Researcher: The target is a DUF7674 family protein from the Chryseobacterium group: MNKLNEEKAVEYIKQSFPKMESEIFSISGEHNFGCVLQLMVDRTKMLLDESNLFEIIEVIKKTEWIYKNGNSYVRYMIENIFVLCFNSLKKRAQTQQWKIIEQEICSDFLTIYNHQTQNNKMINSNY

The starting antibody Fv is: VH: QVQLVQSGAEVKKPGASVKLSCKASGFTFTDAYISWVRQAPGQGLEWMGEIDPKNGKTNYAQKFQGRVTITADTSTSTAYMELSSLRSEDTAVYYCARGGETTRRDSGAPTLIGFDSWGQGTLVTVSS VL: DIQMTQSPSSLSASVGDKVTITCHASQGLYRYLAWYQQKPGKAPKPLIYAASNLQSGVPSRFSGGGSGADYTLTISSLQPEDFATYYCQQYFNTPYTFGQGTKVEIK

Backbone model:
Amino acid sequence: MNKLNEEKAVEYIKQSFPKMESEIFSISGEHNFGCVLQLMVDRTKMLLDESNLFEIIEVIKKTEWIYKNGNSYVRYMIENIFVLCFNSLKKRAQTQQWKIIEQEICSDFLTIYNHQTQNNKMINSNY
Amino acid sequence: QVQLVQSGAEVKKPGASVKLSCKASGFTFTDAYISWVRQAPGQGLEWMGEIDPKNGKTNYAQKFQGRVTITADTSTSTAYMELSSLRSEDTAVYYCARGGETTRRDSGAPTLIGFDSWGQGTLVTVSS
Amino acid sequence: DIQMTQSPSSLSASVGDKVTITCHASQGLYRYLAWYQQKPGKAPKPLIYAASNLQSGVPSRFSGGGSGADYTLTISSLQPEDFATYYCQQYFNTPYTFGQGTKVEIK
Repeated sequence: MNKLNEEKAVEYIKQSFPKMESEIFSISGEHNFGCVLQLMVDRTKMLLDESNLFEIIEVIKKTEWIYKNGNSYVRYMIENIFVLCFNSLKKRAQTQQWKIIEQEICSDFLTIYNHQTQNNKMINSNY
Repeated sequence: QVQLVQSGAEVKKPGASVKLSCKASGFTFTDAYISWVRQAPGQGLEWMGEIDPKNGKTNYAQKFQGRVTITADTSTSTAYMELSSLRSEDTAVYYCARGGETTRRDSGAPTLIGFDSWGQGTLVTVSS
Repeated sequence: DIQMTQSPSSLSASVGDKVTITCHASQGLYRYLAWYQQKPGKAPKPLIYAASNLQSGVPSRFSGGGSGADYTLTISSLQPEDFATYYCQQYFNTPYTFGQGTKVEIK
């Protein structure tokens, strides 16, 4: 099975989240997968402020599908932009909101997130 | 054994306030959310709001925003609900309930199990 | 707010009958759905959490199912102690909301 590159991943995001299509189109250049992932993070934060947990979980599950089927570059970018922002989502969420969201995160993403959180603690404690 | 014991029945006039208590035992009070749910005579169940006893943070249903205050005293493991500006429509049985968690067998992660323990209910009657 | 609609509003059945109650939500719940039993003058009793998991001490004749926005409670062989009102409740998003209830009467 062929792995998704960033262009196919962006097309999947456009099809999955039509409301983002105009924002994605306005990002010039076809190499903007990182910027698209940042838009997804920003939208997830907006959805959290609206208490729209259903759509947050949909964003996470669609991104997990891209990760599972993506090439090494797609996987790297998702880890370092989308998963990396889970800590800020947790801080922004009410405790009960985060418990529901966290239960729907796959083990691969939780493992990555937990490693990132431990690295941040080590860096902060050394300052 | 998890137990929630509520204060006794109240009779109030319109415009008054009522403050109900819910004493918890059999679990670590700060590990679970406490909700208040009411039931008017012959009617269904209505969620009013919740509190996290660990930090005192509350969340209220919009219908009760501005009239309800939920508090918790961790030293006595007791939650309180105060409802102000009472009307005859506020006549109901008021329940406290615990939002519980269990451990998922497939991942070991905690999961929410709804209201797994309820108090016995407190009747509040509002009449002229 | 998530609207919860139960069906039927009431039913009559004989001991030994299979009873099915349905609950429809105005949006998907990812199975954050509970069922409660309530008898006159008593607090609701937890039956089912996460759509299909039995609460501790609940007899195995009770089962739950469903996904998305549509859920069911089934009593496989109705017993005399099962006459009560049954409520579904979503605990996916605040405000948490309940169905209007289904009264089960034993003939």

Where do they meet?

Modeller: On a mostly helical surface, where the target's L53, F54, I57 and I100 form a hydrophobic patch beside polar residues such as Q96, K99, Q103 and E104. H: and L: mark the antibody's heavy and light chains, unprefixed residues are the target's, and numbering is sequential along each chain. Every structure and outcome here is computed, with no experimental confirmation. Each round is compared with the incumbent, the best design so far.

Researcher: H:Y33, in CDR-H1, rests against Q96. Is the binder improved by H:Y33R?

Modeller: It appears not; predicted binding worsens sharply, and no reliable pose emerges. A long, charged side chain may suit this spot less than an uncharged packing surface.

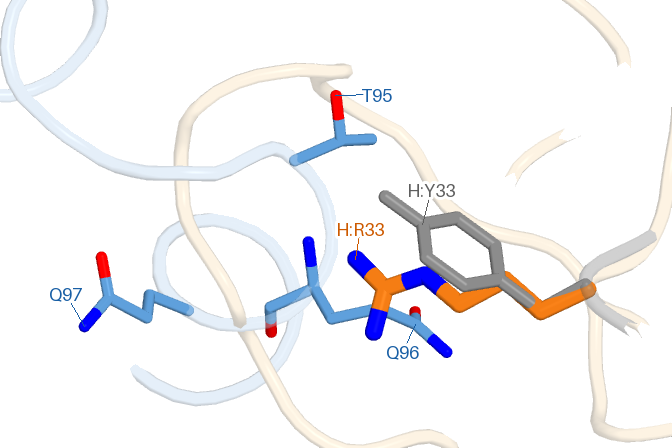
H:Y33R overlaid on the earlier pose near T95, Q96 and Q97, with the old side chain gray, the new orange and the target blue. Only one of the repeated predictions is pictured each time, with dashes for its possible hydrogen bonds; a bond that most other predictions lack is treated as absent in the text.

Researcher: H:K57, in CDR-H2, lies against Q94. Would H:K57V make binding worse or better?

Modeller: Better, by prediction, so this becomes the incumbent. Valine makes no lasting target contact. Removing a flexible, positive side chain may help, though the contacts don't establish why.

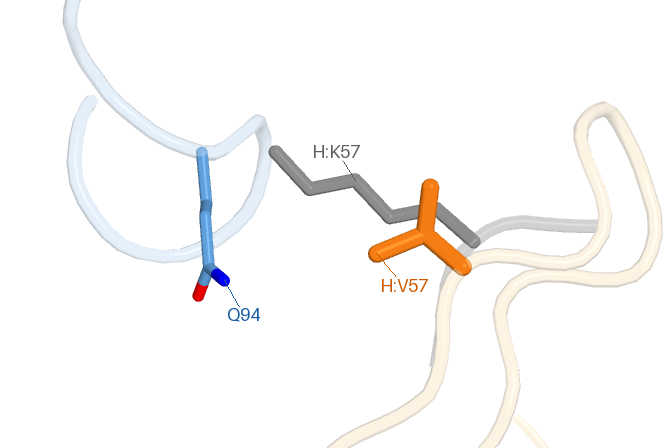
H:K57V with the target's Q94.

Researcher: H:D106, in CDR-H3, has no steady contact. After H:D106K, is binding more or less avid?

Modeller: Much less avid, the prediction suggests, with no trustworthy pose. Direct contacts don't explain it; the charge reversal might disturb the loop in this background.

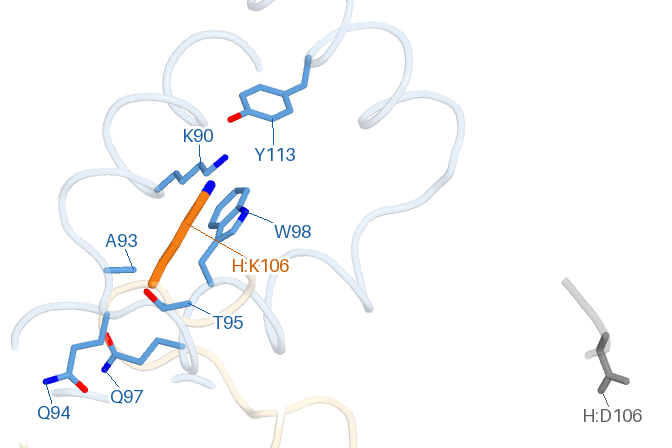
H:D106K overlaid on the earlier pose near K90, Q94, T95 and W98.

Researcher: Its neighbour H:S107 also lacks a stable contact. Is the H:S107T variant worse than the incumbent?

Modeller: No, they're predicted to be comparable, and the incumbent stays. Threonine remains off the target, so its extra methyl probably matters little, although H:L112 loses its packing against K99.

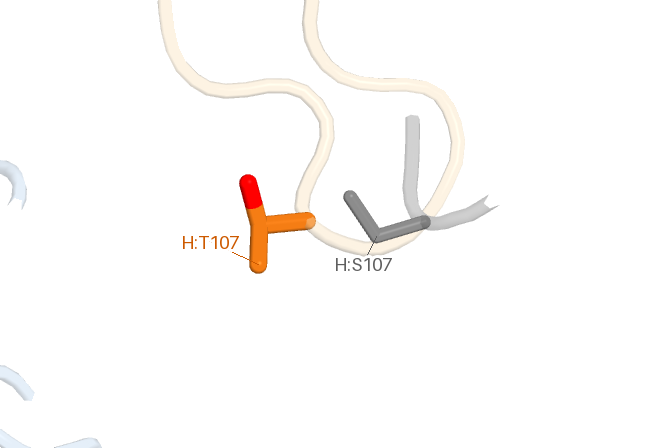
H:S107T, with the old binder overlaid on the new pose.

Researcher: Further along CDR-H3, H:T111 hydrogen-bonds to Q103. Does H:S107T+H:T111S bind less or more avidly?

Modeller: Far less avidly in the prediction, and the pose becomes uncertain. Since H:S107T alone is tolerated, suspicion falls on H:T111S.

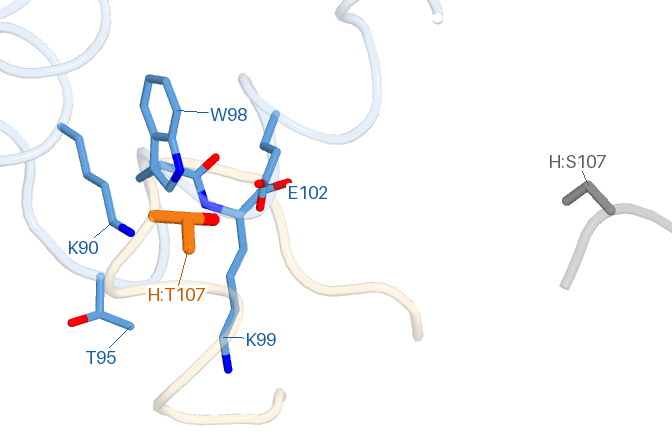
H:S107T from the double swap, overlaid on the earlier pose near W98, K99 and E102.

Researcher: Consider H:E101D+H:L112N, both in CDR-H3. H:E101 begins with a salt bridge to K99 but now only grazes it, while H:L112 packs against K99 and I100. Does the pair raise, lower or preserve binding?

Modeller: It lowers predicted binding greatly, leaving no dependable pose. Aspartate has less reach, and asparagine puts a polar group beside hydrophobic I100. Either could be responsible.

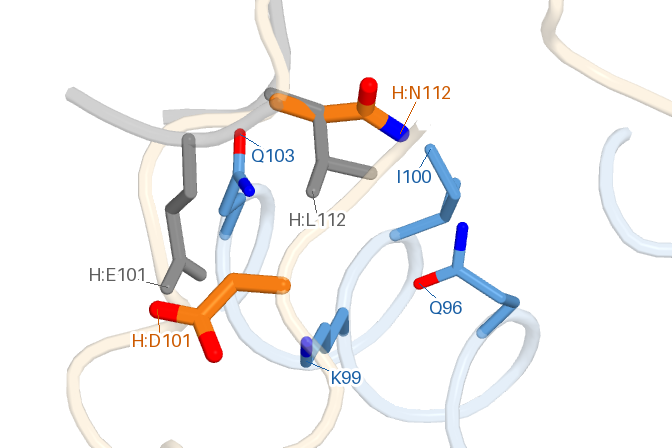
H:E101D+H:L112N overlaid on the earlier pose near K99, I100 and Q103.

Researcher: H:P110, in the same loop, brushes Q103. Does H:P110T improve the binder?

Modeller: It appears not; predicted binding hardly changes, so we keep proline. Threonine skims K99 and Q103, H:L112 trades K99 for Q96, and L:Y32 loses packing against E104. Proline's rigidity seems dispensable here.

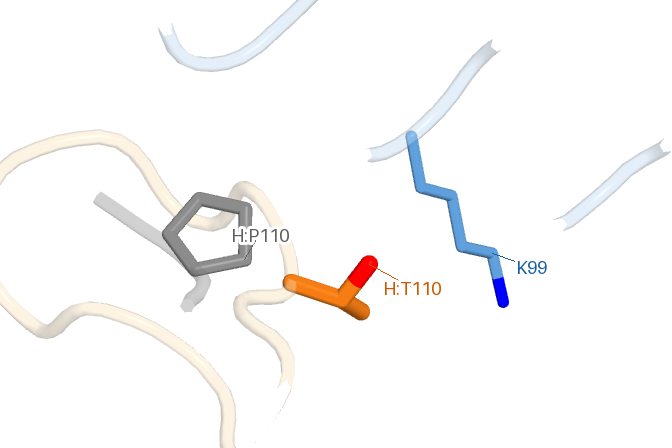
H:P110T with the target's K99.

Researcher: L:F92, in CDR-L3, covers L53, F54, I57 and I100, and H:L112 also meets I100. Would H:L112D+L:F92V be worse or better?

Modeller: Far worse, as modelled, with no credible pose. Valine probably covers too little of the patch, and aspartate brings charge to its edge, but the effects can't be separated.

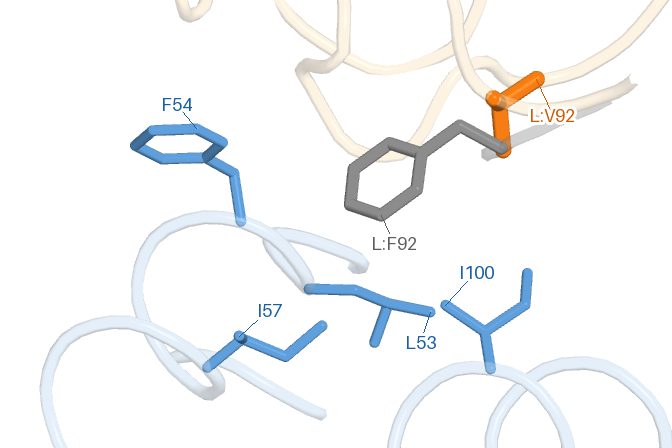
L:F92V with the target's L53, F54, I57 and I100.

Researcher: L:Y32, in CDR-L1, packs against I100 and hydrogen-bonds to Q103 and E104. After H:L112R+L:Y32M, which also replaces the leucine on K99 and I100, is binding more or less avid?

Modeller: Much less avid, it seems; the prediction settles on no pose. Methionine lacks tyrosine's ring and hydroxyl, and arginine could repel K99. Either or both may matter.

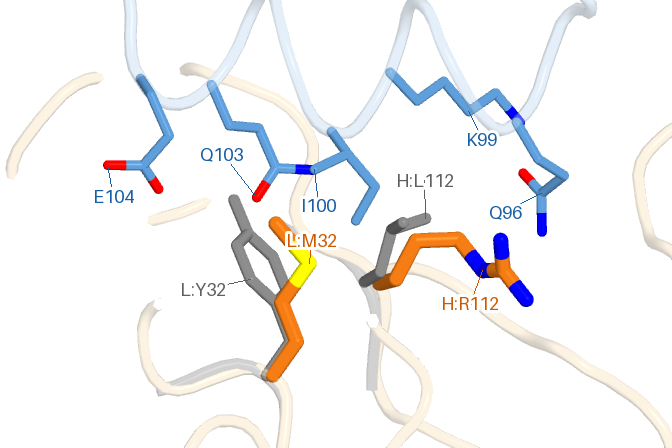
H:L112R+L:Y32M overlaid on the earlier pose near K99, I100, Q103 and E104.

Researcher: L:Y91, in CDR-L3, just reaches I100, beside H:L112. Is H:L112V+L:Y91N worse than the incumbent?

Modeller: Yes, predicted to be far worse, without a convincing pose. Valine stays hydrophobic but may be too short, and losing the tyrosine could loosen the loops. Neither swap is isolated.

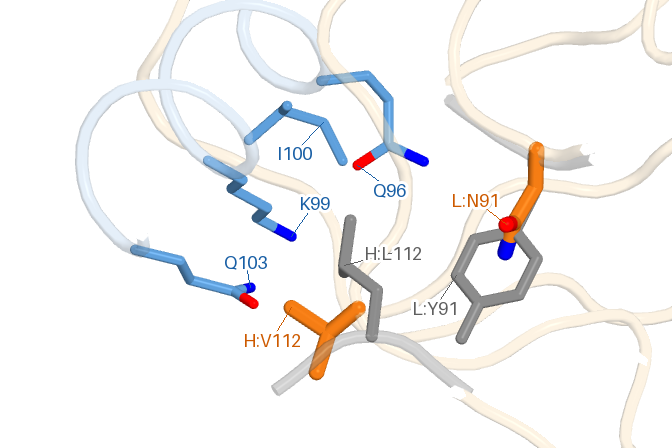
H:L112V+L:Y91N overlaid on the earlier pose near Q96, K99 and I100.

Researcher: Back to the threonine that bonds to Q103. Does H:T111S alone bind less or more avidly?

Modeller: Far less avidly, by prediction, and the pose is unreliable. This swap is enough to account for the earlier loss with H:S107T+H:T111S. Serine keeps the hydroxyl, so threonine's branched shape probably matters, perhaps by steadying the loop.

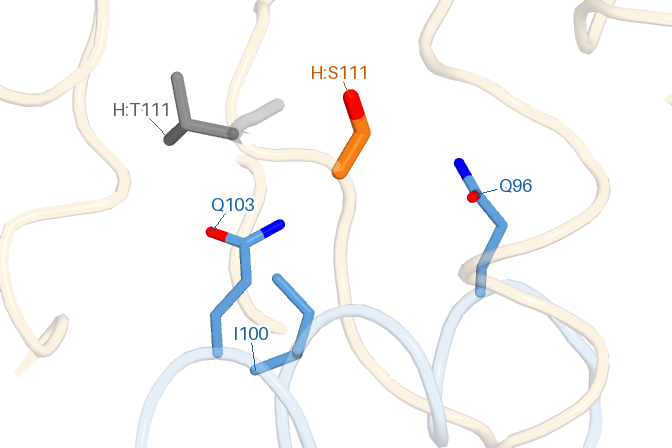
H:T111S overlaid on the earlier pose near Q96, I100 and Q103.

Researcher: Consider H:L112G, removing the side chain that lies on K99 and I100. Does it raise, lower or preserve binding?

Modeller: It lowers modelled binding steeply, with no clear pose. Here position 112 is isolated: glycine presumably leaves a gap and makes the backbone more flexible.

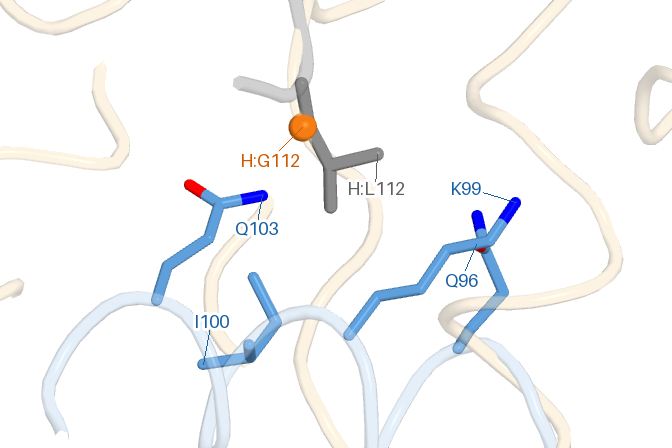
H:L112G overlaid on the earlier pose near K99, I100 and Q103.

Researcher: H:Y33 still rests on Q96, and H:D106 has no lasting contact. Is the binder improved by H:Y33L+H:D106K?

Modeller: It appears so; predicted binding improves, and both swaps enter the incumbent. Leucine keeps the Q96 packing, while lysine stays off the target. H:D52 gains a hydrogen bond to T95, and H:T111 and L:Y32 lose theirs to Q103, so those bonds seem dispensable here. The smaller leucine may let the interface settle differently. H:D106K alone is strongly unfavorable, which points to H:Y33L, but that is never tried alone, and the two may depend on each other.

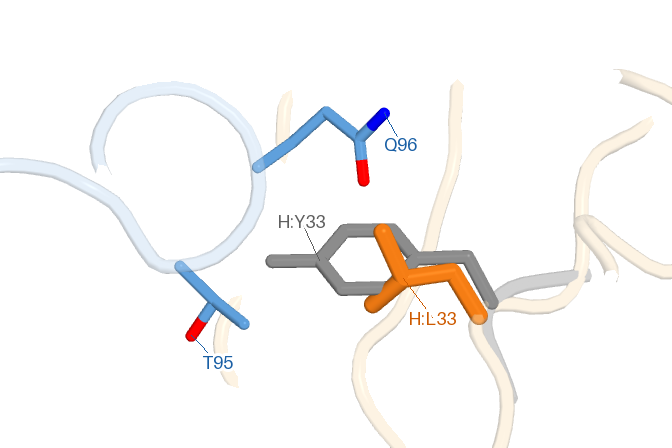
H:Y33L with the target's T95 and Q96.

Researcher: L:Y91 now lightly touches Q96 and I100. Would L:Y91R be worse or better?

Modeller: Much worse, in the prediction, with no secure pose. Such light contact hardly explains that. The ring may support the neighbouring loops, a job a charged side chain would do poorly.

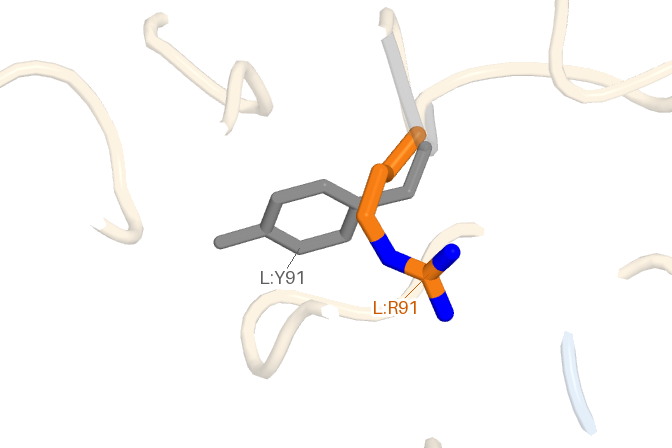
L:Y91R overlaid on the earlier pose.

Researcher: H:G99, at the base of CDR-H3, has no steady target contact. After H:G99L, is binding more or less avid?

Modeller: More avid, the prediction suggests, and the swap joins the incumbent. Leucine doesn't engage the target either, so any benefit is probably indirect, perhaps from filling space or restraining the loop.

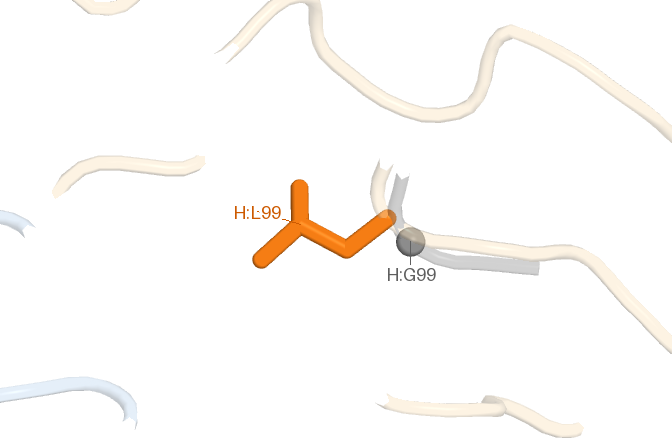
Close-up of H:G99L.

Researcher: H:S107 remains off the target, and H:P110 grazes Q103. Is H:S107T+H:P110T worse than the incumbent?

Modeller: No, predicted binding is comparable, and neither swap is kept. H:T107 stays clear, H:T110 brushes Q103, and H:A109 loses its packing against E102. Both positions seem peripheral enough to accept threonine.

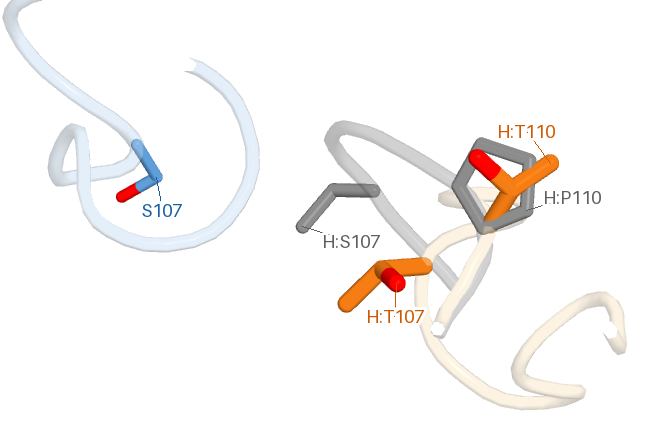
H:S107T+H:P110T with the target's own S107.

Researcher: Which design comes out best overall?

Modeller: The one carrying H:Y33L+H:K57V+H:G99L+H:D106K, with a confident modelled interface and far better predicted binding than the start: VH: QVQLVQSGAEVKKPGASVKLSCKASGFTFTDALISWVRQAPGQGLEWMGEIDPKNGVTNYAQKFQGRVTITADTSTSTAYMELSSLRSEDTAVYYCARLGETTRRKSGAPTLIGFDSWGQGTLVTVSS VL: DIQMTQSPSSLSASVGDKVTITCHASQGLYRYLAWYQQKPGKAPKPLIYAASNLQSGVPSRFSGGGSGADYTLTISSLQPEDFATYYCQQYFNTPYTFGQGTKVEIK

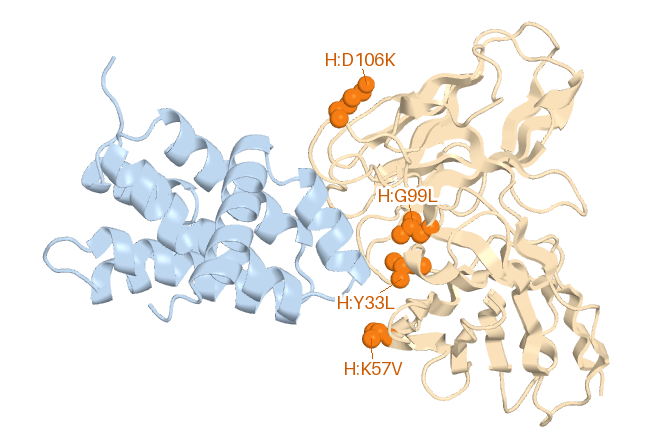
The final complex, with the target pale blue, the binder pale orange and the changed side chains as orange spheres.

Researcher: What does this target want from a binder?

Modeller: The predictions favor aromatic light-chain residues over the hydrophobic patch. L:F92 covers L53, F54, I57 and I100. L:Y30 packs against F54, I57 and K61 and hydrogen-bonds to E58, while L:Y32 meets I100 and bonds to E104. Alongside, L:N93 bonds to the S51 backbone. These roles rest mainly on the modelled structure, since none of these positions is swapped alone.

From the heavy chain, they favor leucine at H:112 against K99 and I100, and uncharged packing at H:33 against Q96. Acidic side chains meet the polar rim, with H:E101 salt-bridging to K99 and H:D52 bonding to T95. Off the target, they favor valine at H:57 and leucine at H:99.

They argue against arginine at H:33 or L:91, serine at H:111, glycine at H:112, and lysine at H:106 without leucine at H:33. Every variant that replaces H:L112 is predicted to bind far worse, so that leucine is best kept.